# Designing a nanobody against a DUF3870 protein

We start with a nanobody of 124 residues, modelled against a largely helical face of a DUF3870 domain-containing protein from Bacillota.

The target sequence: MDKRTLYITGEARTNMDNAITKIYGVFYMAFEVVEQTGEIVEVDCNATLELTRNFIRKLFLNHSILSESQFLEQEVSQRYYGSSGKAILAAYRDARQHYRQIVGQ

The starting nanobody: QVQLVESGGGLVQPGGSLRLSCAASGFTFSDFAMNWVRQPPGKGLEWVSGISISGNRSTYADSVEGRFTIIRDNDKKMVYLQMTSLKTEDTAVYYCARENPDSDEYGVDGLDVEGQGTQVTVSS

A model of the two together, with the target as the first chain:
Amino acid sequence: MDKRTLYITGEARTNMDNAITKIYGVFYMAFEVVEQTGEIVEVDCNATLELTRNFIRKLFLNHSILSESQFLEQEVSQRYYGSSGKAILAAYRDARQHYRQIVGQ
Amino acid sequence: QVQLVESGGGLVQPGGSLRLSCAASGFTFSDFAMNWVRQPPGKGLEWVSGISISGNRSTYADSVEGRFTIIRDNDKKMVYLQMTSLKTEDTAVYYCARENPDSDEYGVDGLDVEGQGTQVTVSS
Repeated sequence: MDKRTLYITGEARTNMDNAITKIYGVFYMAFEVVEQTGEIVEVDCNATLELTRNFIRKLFLNHSILSESQFLEQEVSQRYYGSSGKAILAAYRDARQHYRQIVGQ
Repeated sequence: QVQLVESGGGLVQPGGSLRLSCAASGFTFSDFAMNWVRQPPGKGLEWVSGISISGNRSTYADSVEGRFTIIRDNDKKMVYLQMTSLKTEDTAVYYCARENPDSDEYGVDGLDVEGQGTQVTVSS
């Protein structure tokens, strides 16, 4: 059983627009996944609160980044009620697509 | 070929119970989360429930939470949906589905719905 892992990131852009300035924030997630299966063995993000980072880890660890996407998205939607919930979904989807591109070729 | 064969539907009165079964073949069942989706009359597919690869975590649509239970048996390659306290709005064709690993779509559009489904009708 090969346990080679890959480091894969996903991001979501956030906007705050006003008459004087335009501020772009970027939400990042980083996943360490088993290459052959997509199993998430580690995940982190740039949320400022440790509680938030740890909760996101609990949602994603030990699931397949590729073959459990509906399950994971429902977990985020149903259990994460912070303002960055949409950003988490977008960043996860971005990372999933990166994984698909790597293992598909 | 991926094959998902649903069964166990029928006609039931409000408040009744049914257990749906799904037999899976043609893929490594234990590598995929499994889902139930349904199609109410004249409407599109809606997601009902999902279960993780190991079966240790389950998720439910708000409309069925507390009434439906999803279960999987990886040895038999089976998924079940235990339905209780059925309501007329639960009337639909029910399908089991796995993630389509080749799809860029999200939500129910990204699920691989292959079977004929099983009809559940809740009527007085």

Every structure here is predicted, and every binding outcome is computed from those structures rather than measured. Numbering runs sequentially along each chain, without an antibody scheme.

The nanobody's Asp31, Ala33 and Ile53 use their backbones to hydrogen-bond to a target loop at Ser67 and Glu68. Its Asn35, Trp47, Ser52, Arg57 and Thr59 lie along the neighbouring target helix, around Gln70 and Phe71. Its long third loop reaches the target's Arg93, Arg96 and Arg100. Each variant is made from, and compared with, the best design so far, which we call the template.

1. We begin with Y106G+G107I. Tyr106 rests against the target's Arg93, while Gly107 grazes its Gln70. Predicted affinity is much lower, and the model finds no reliable pose. Losing the aromatic ring, crowding the glycine's place, or both could be responsible.

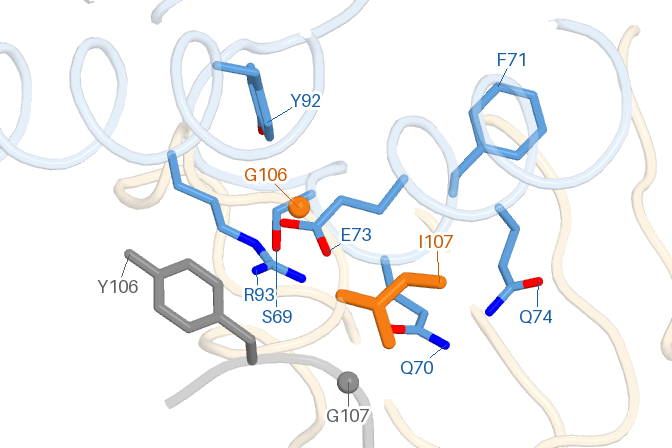
Y106G+G107I is laid onto the template's pose near target Gln70 and Arg93, with old side chains gray, new ones orange and target residues blue. Throughout, dashed lines are the polar contacts of just the one model drawn; a bond that most other predictions lack is treated as absent in the text.

2. G107N changes only that glycine beside the target's Gln70. This variant is far less likely to bind, by the model, and its placement is uncertain. Since Tyr106 is still present, position 107 seems sensitive in itself, perhaps needing glycine's small size or backbone freedom.

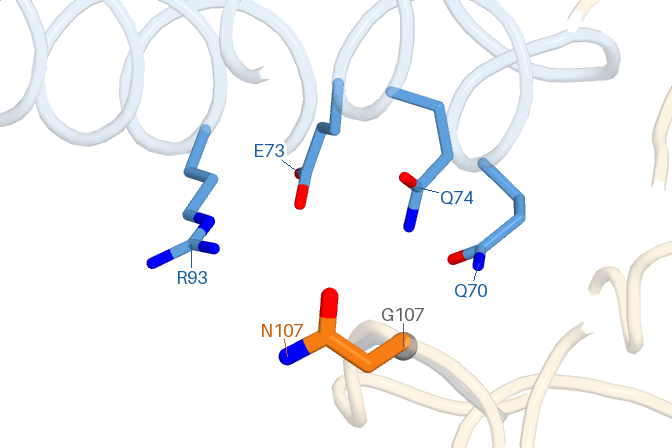
G107N is shown with target Gln70, Glu73, Gln74 and Arg93.

3. R57E reverses a charge. On the target, the binder's Arg57 forms a salt bridge with Glu75, leans on His63 and Phe71, and hydrogen-bonds to His63 and the backbones of Lys58 and Leu59. Predicted affinity falls sharply, with no dependable pose. Glutamate probably cannot replace arginine as a hydrogen-bond donor, and it would repel the target's Glu75.

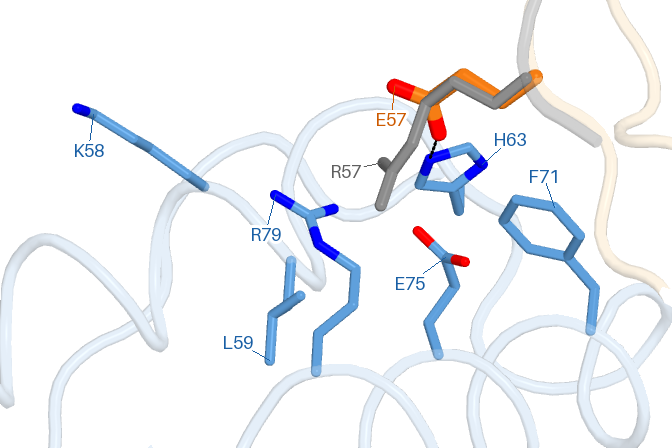
R57E is shown among target Lys58, Leu59, His63, Phe71 and Glu75.

4. In D102R, we replace an aspartate whose backbone hydrogen-bonds to the target's Arg100. The model rates binding as less likely and cannot place the nanobody with confidence. Another positive charge may be unwelcome beside this arginine-rich patch.

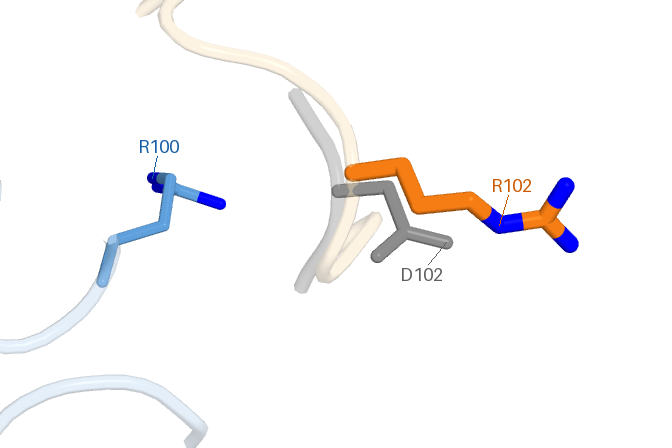
D102R is shown beside target Arg100.

5. D31Y puts a ring where aspartate makes a backbone hydrogen bond to the target's Ser67. Predicted affinity is lower. There is no trustworthy pose to inspect, so we can only suspect that tyrosine is too bulky here.

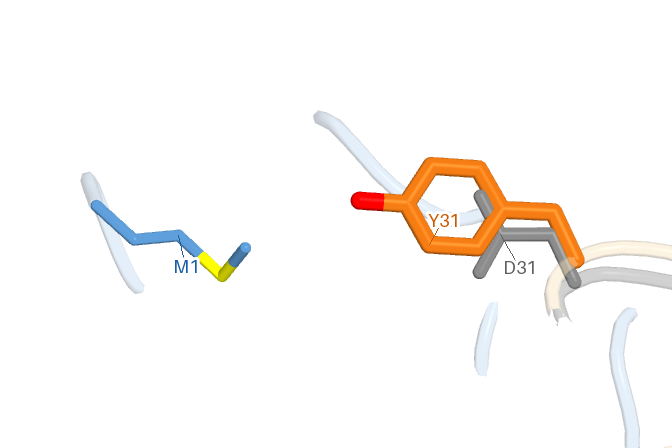
D31Y is shown with target Met1.

6. D31A+I53A trims two side chains. Asp31 bonds through its backbone to the target's Ser67, and Ile53 does likewise with its Glu68, also resting against it. Predicted affinity is much higher, and this becomes the template. Both alanines keep the same contacts, which leaves the gain unexplained. Smaller side chains may let the backbones settle together, but we cannot credit either change alone.

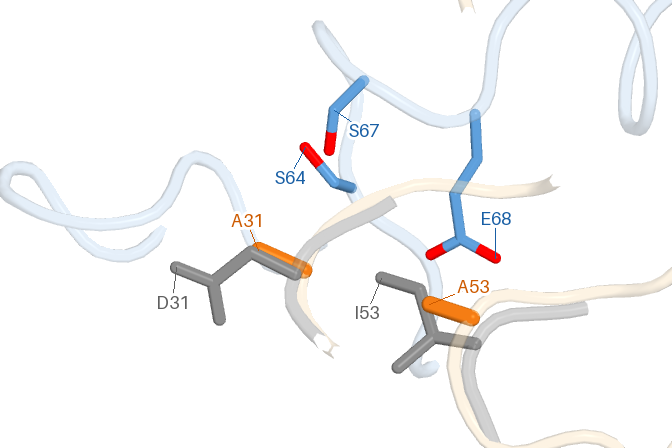
D31A+I53A is shown with target Ser64, Ser67 and Glu68.

7. A33V enlarges an alanine that touches the target's Glu68 and bonds backbone to backbone with its Ser67. By the model, binding becomes far less likely, and no convincing pose emerges. With the main chains this close, a branched side chain probably does not fit.

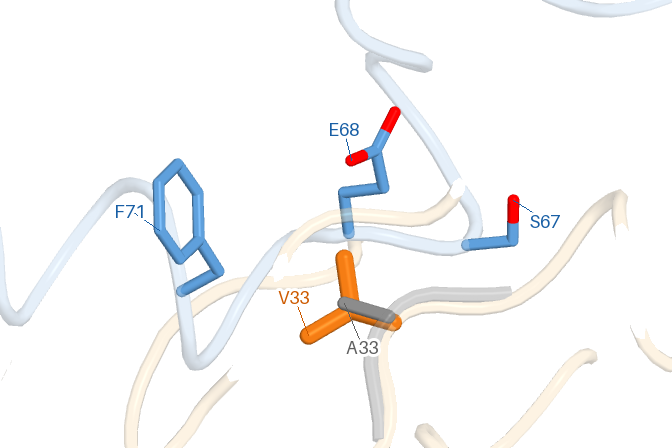
A33V is laid onto the template's pose beside target Ser67, Glu68 and Phe71.

8. D104S removes a charge from a residue that, in the current template, only brushes the target's Gln97 and Arg100. Predicted affinity is essentially unchanged, and we keep Asp104. Serine makes the same faint contacts, suggesting that the charge contributes little in this template.

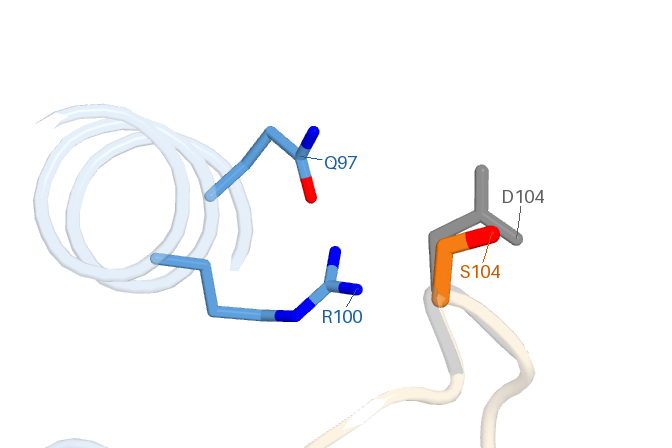
D104S is shown with target Gln97 and Arg100.

9. With S52K, a long, charged side chain replaces the serine lying against the target's Phe71. The result is a far lower predicted affinity, without a settled pose. Lysine likely finds too little room beside the ring, and a poor environment for its charge.

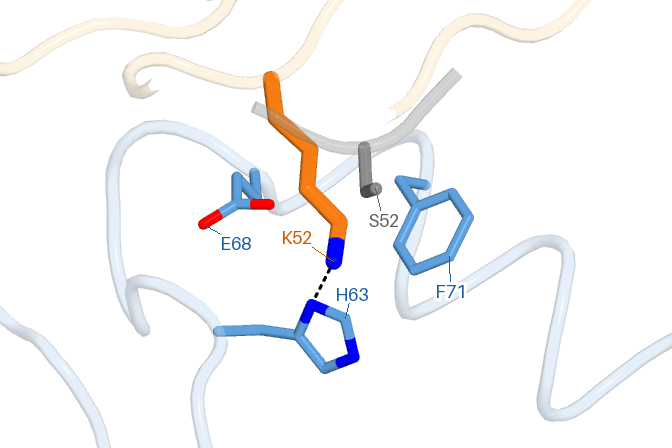
S52K is shown with target His63, Glu68 and Phe71.

10. P101V replaces a proline that contacts the target's Leu66 and makes a backbone hydrogen bond to its Arg100. The variant is more likely to bind, by the model, so we carry it forward. Valine keeps both contacts, and the binder's Asp104 now rests against and hydrogen-bonds to the target's Gln97. Removing proline's constraint may let the loop adjust while preserving a hydrophobic contact.

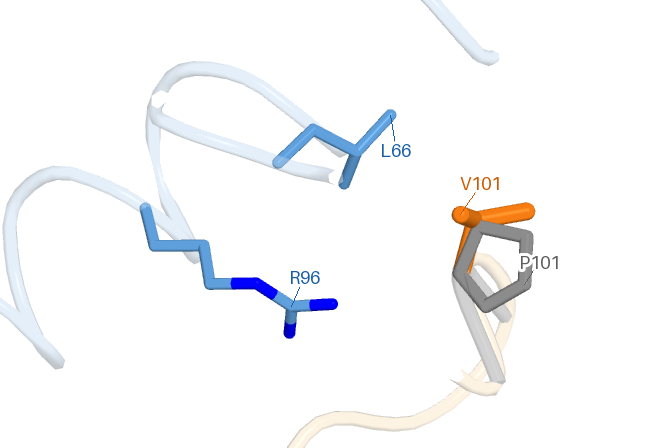
P101V is shown with target Leu66 and Arg96.

11. Now consider I51L+Y106K. Ile51 hardly reaches the target's Phe71, while Tyr106 lies against its Arg93. Predicted affinity drops steeply, and the pose is unresolved. Lysine could repel that arginine, although the leucine may also contribute.

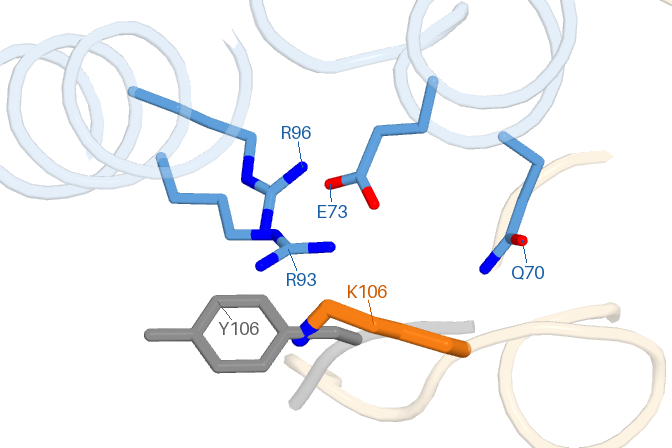
Y106K is shown with target Gln70, Glu73, Arg93 and Arg96.

12. N35F swaps an asparagine touching the target's Gln70 for an aromatic residue. The model makes this variant much less likely to bind. Phenylalanine contacts the target's Gln70 and Phe71, and the binder's Glu99 and Val101 pick up contacts too. However, its Trp47 loses target Gln70, its Thr59 loses target Gln74, and its Asp104 loses the hydrogen bond to target Gln97. The ring seems to make room for itself at the expense of the wider fit.

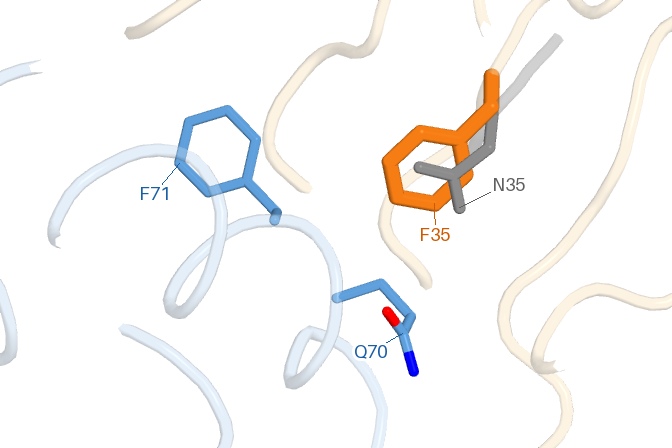
N35F is shown with target Gln70 and Phe71.

13. A31D+S52Y restores aspartate where alanine's backbone bonds to the target's Ser67, and replaces the serine against its Phe71. Predicted affinity is far lower, with no clear pose. Crowding by tyrosine would agree with the lysine result, but the returning aspartate may share responsibility.

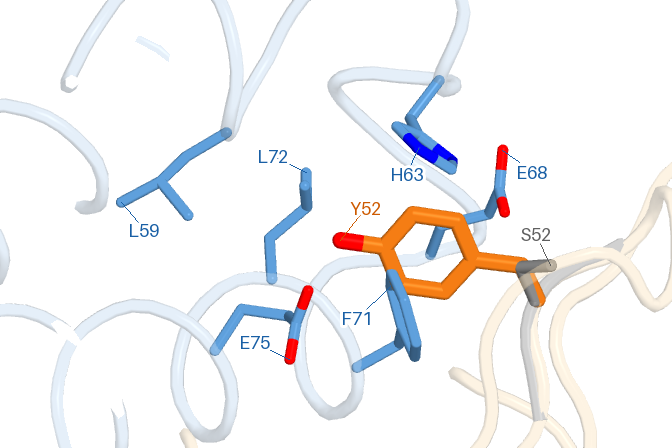
S52Y is laid onto the template's pose near target His63, Glu68, Phe71 and Glu75.

14. A53V adds bulk to the alanine that touches the target's Glu68 and bonds to it through the backbone. Binding is less likely, by the model. Valine keeps both interactions, so the contacts offer no explanation, though the result suggests that this position prefers a small residue.

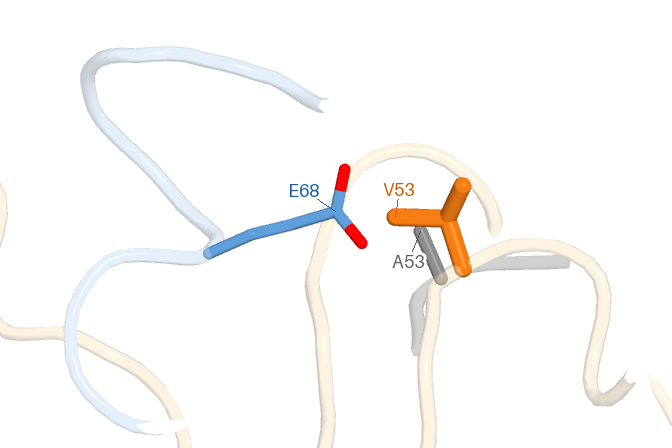
A53V is shown beside target Glu68.

15. T59V exchanges a hydroxyl for a methyl group where threonine meets the target's Phe71, Gln74 and Glu75. Predicted affinity is higher, and Val59 joins the template. Valine sits against the target's Phe71, Gln74 and Gln78. A nonpolar side chain of similar shape plausibly suits the neighbouring ring better.

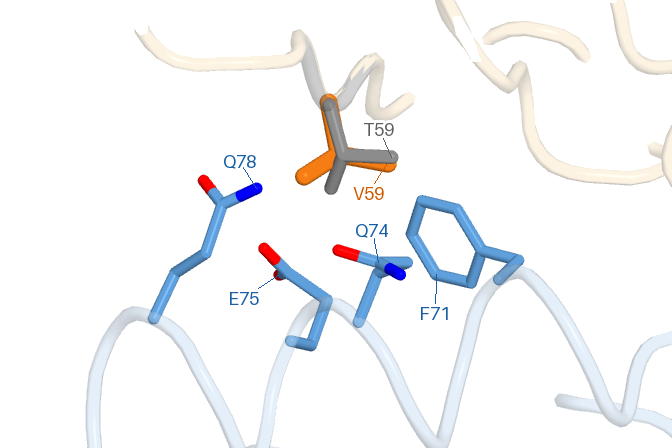
T59V is shown with target Phe71, Gln74, Glu75 and Gln78.

16. I51M alters the isoleucine at the fringe of the target's Phe71. The variant is about as likely to bind, by the model, and the template keeps Ile51. Methionine also just skims the ring, which probably explains why the swap matters little.

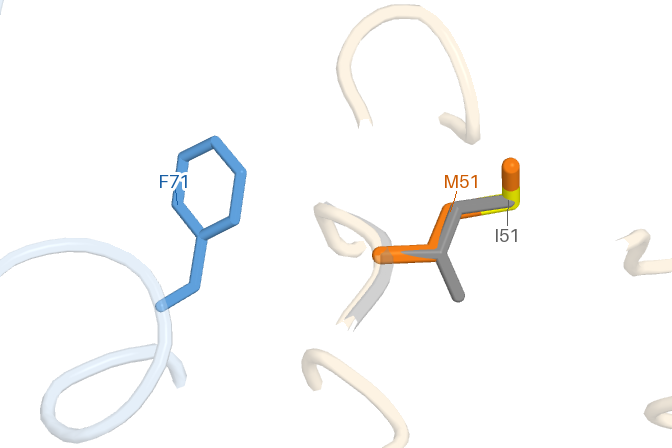
I51M is shown with target Phe71.

17. S52E puts an acid in place of the serine against the target's Phe71. Predicted affinity is much lower, and the model offers no reliable arrangement. Repulsion from the target's Glu68 is possible, but size is the simpler inference, since lysine, tyrosine and glutamate are all larger than serine.

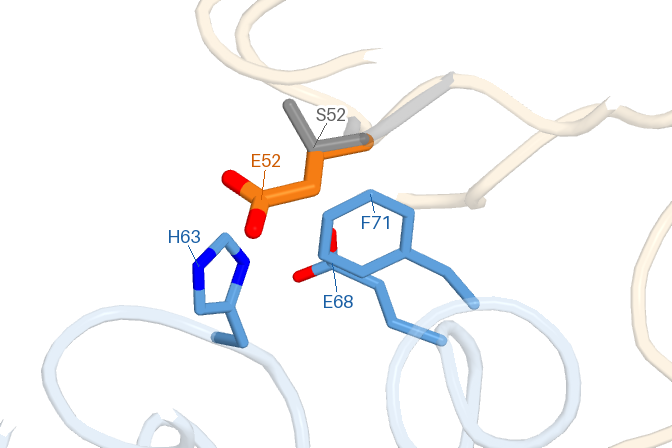
S52E is laid onto the template's pose beside target His63, Glu68 and Phe71.

The best design overall comes from variant 15. It carries D31A+I53A+T59V+P101V, and its predicted affinity is much higher than that of the start, with a confidently modelled interface.

Its sequence: QVQLVESGGGLVQPGGSLRLSCAASGFTFSAFAMNWVRQPPGKGLEWVSGISASGNRSVYADSVEGRFTIIRDNDKKMVYLQMTSLKTEDTAVYYCARENVDSDEYGVDGLDVEGQGTQVTVSS

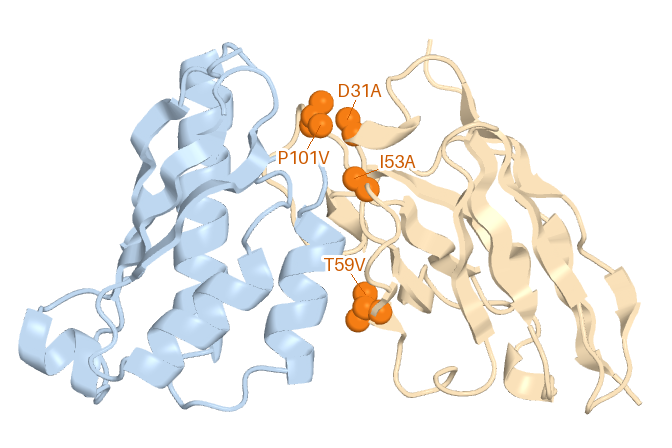
The whole final complex shows the target in pale blue and the nanobody in pale orange, with side chains changed from the start as orange spheres.

So what does this target want from a binder? At the target's Ser67 and Glu68, the predictions favor close backbone hydrogen bonding, with small alanines at binder positions 31, 33 and 53. Around the target's Phe71, they favor a binder with small Ser52, nonpolar Val59, and Arg57 reaching across to the target's His63 and Glu75. The binder's Asn35, Trp47, Glu99 and Leu111 gather around the target's Gln70, although only Asn35 is varied here. In the third loop, the predictions favor Val101 against the target's Leu66 and keeping Gly107. The binder's Tyr106 is probably worth keeping too, but it is never changed alone.

The predictions argue against extra bulk at binder positions 33, 35, 52, 53 and 107, tyrosine at 31, an acid at 57, and arginine at 102. Above all, they favor modest side chains that preserve the backbone contacts.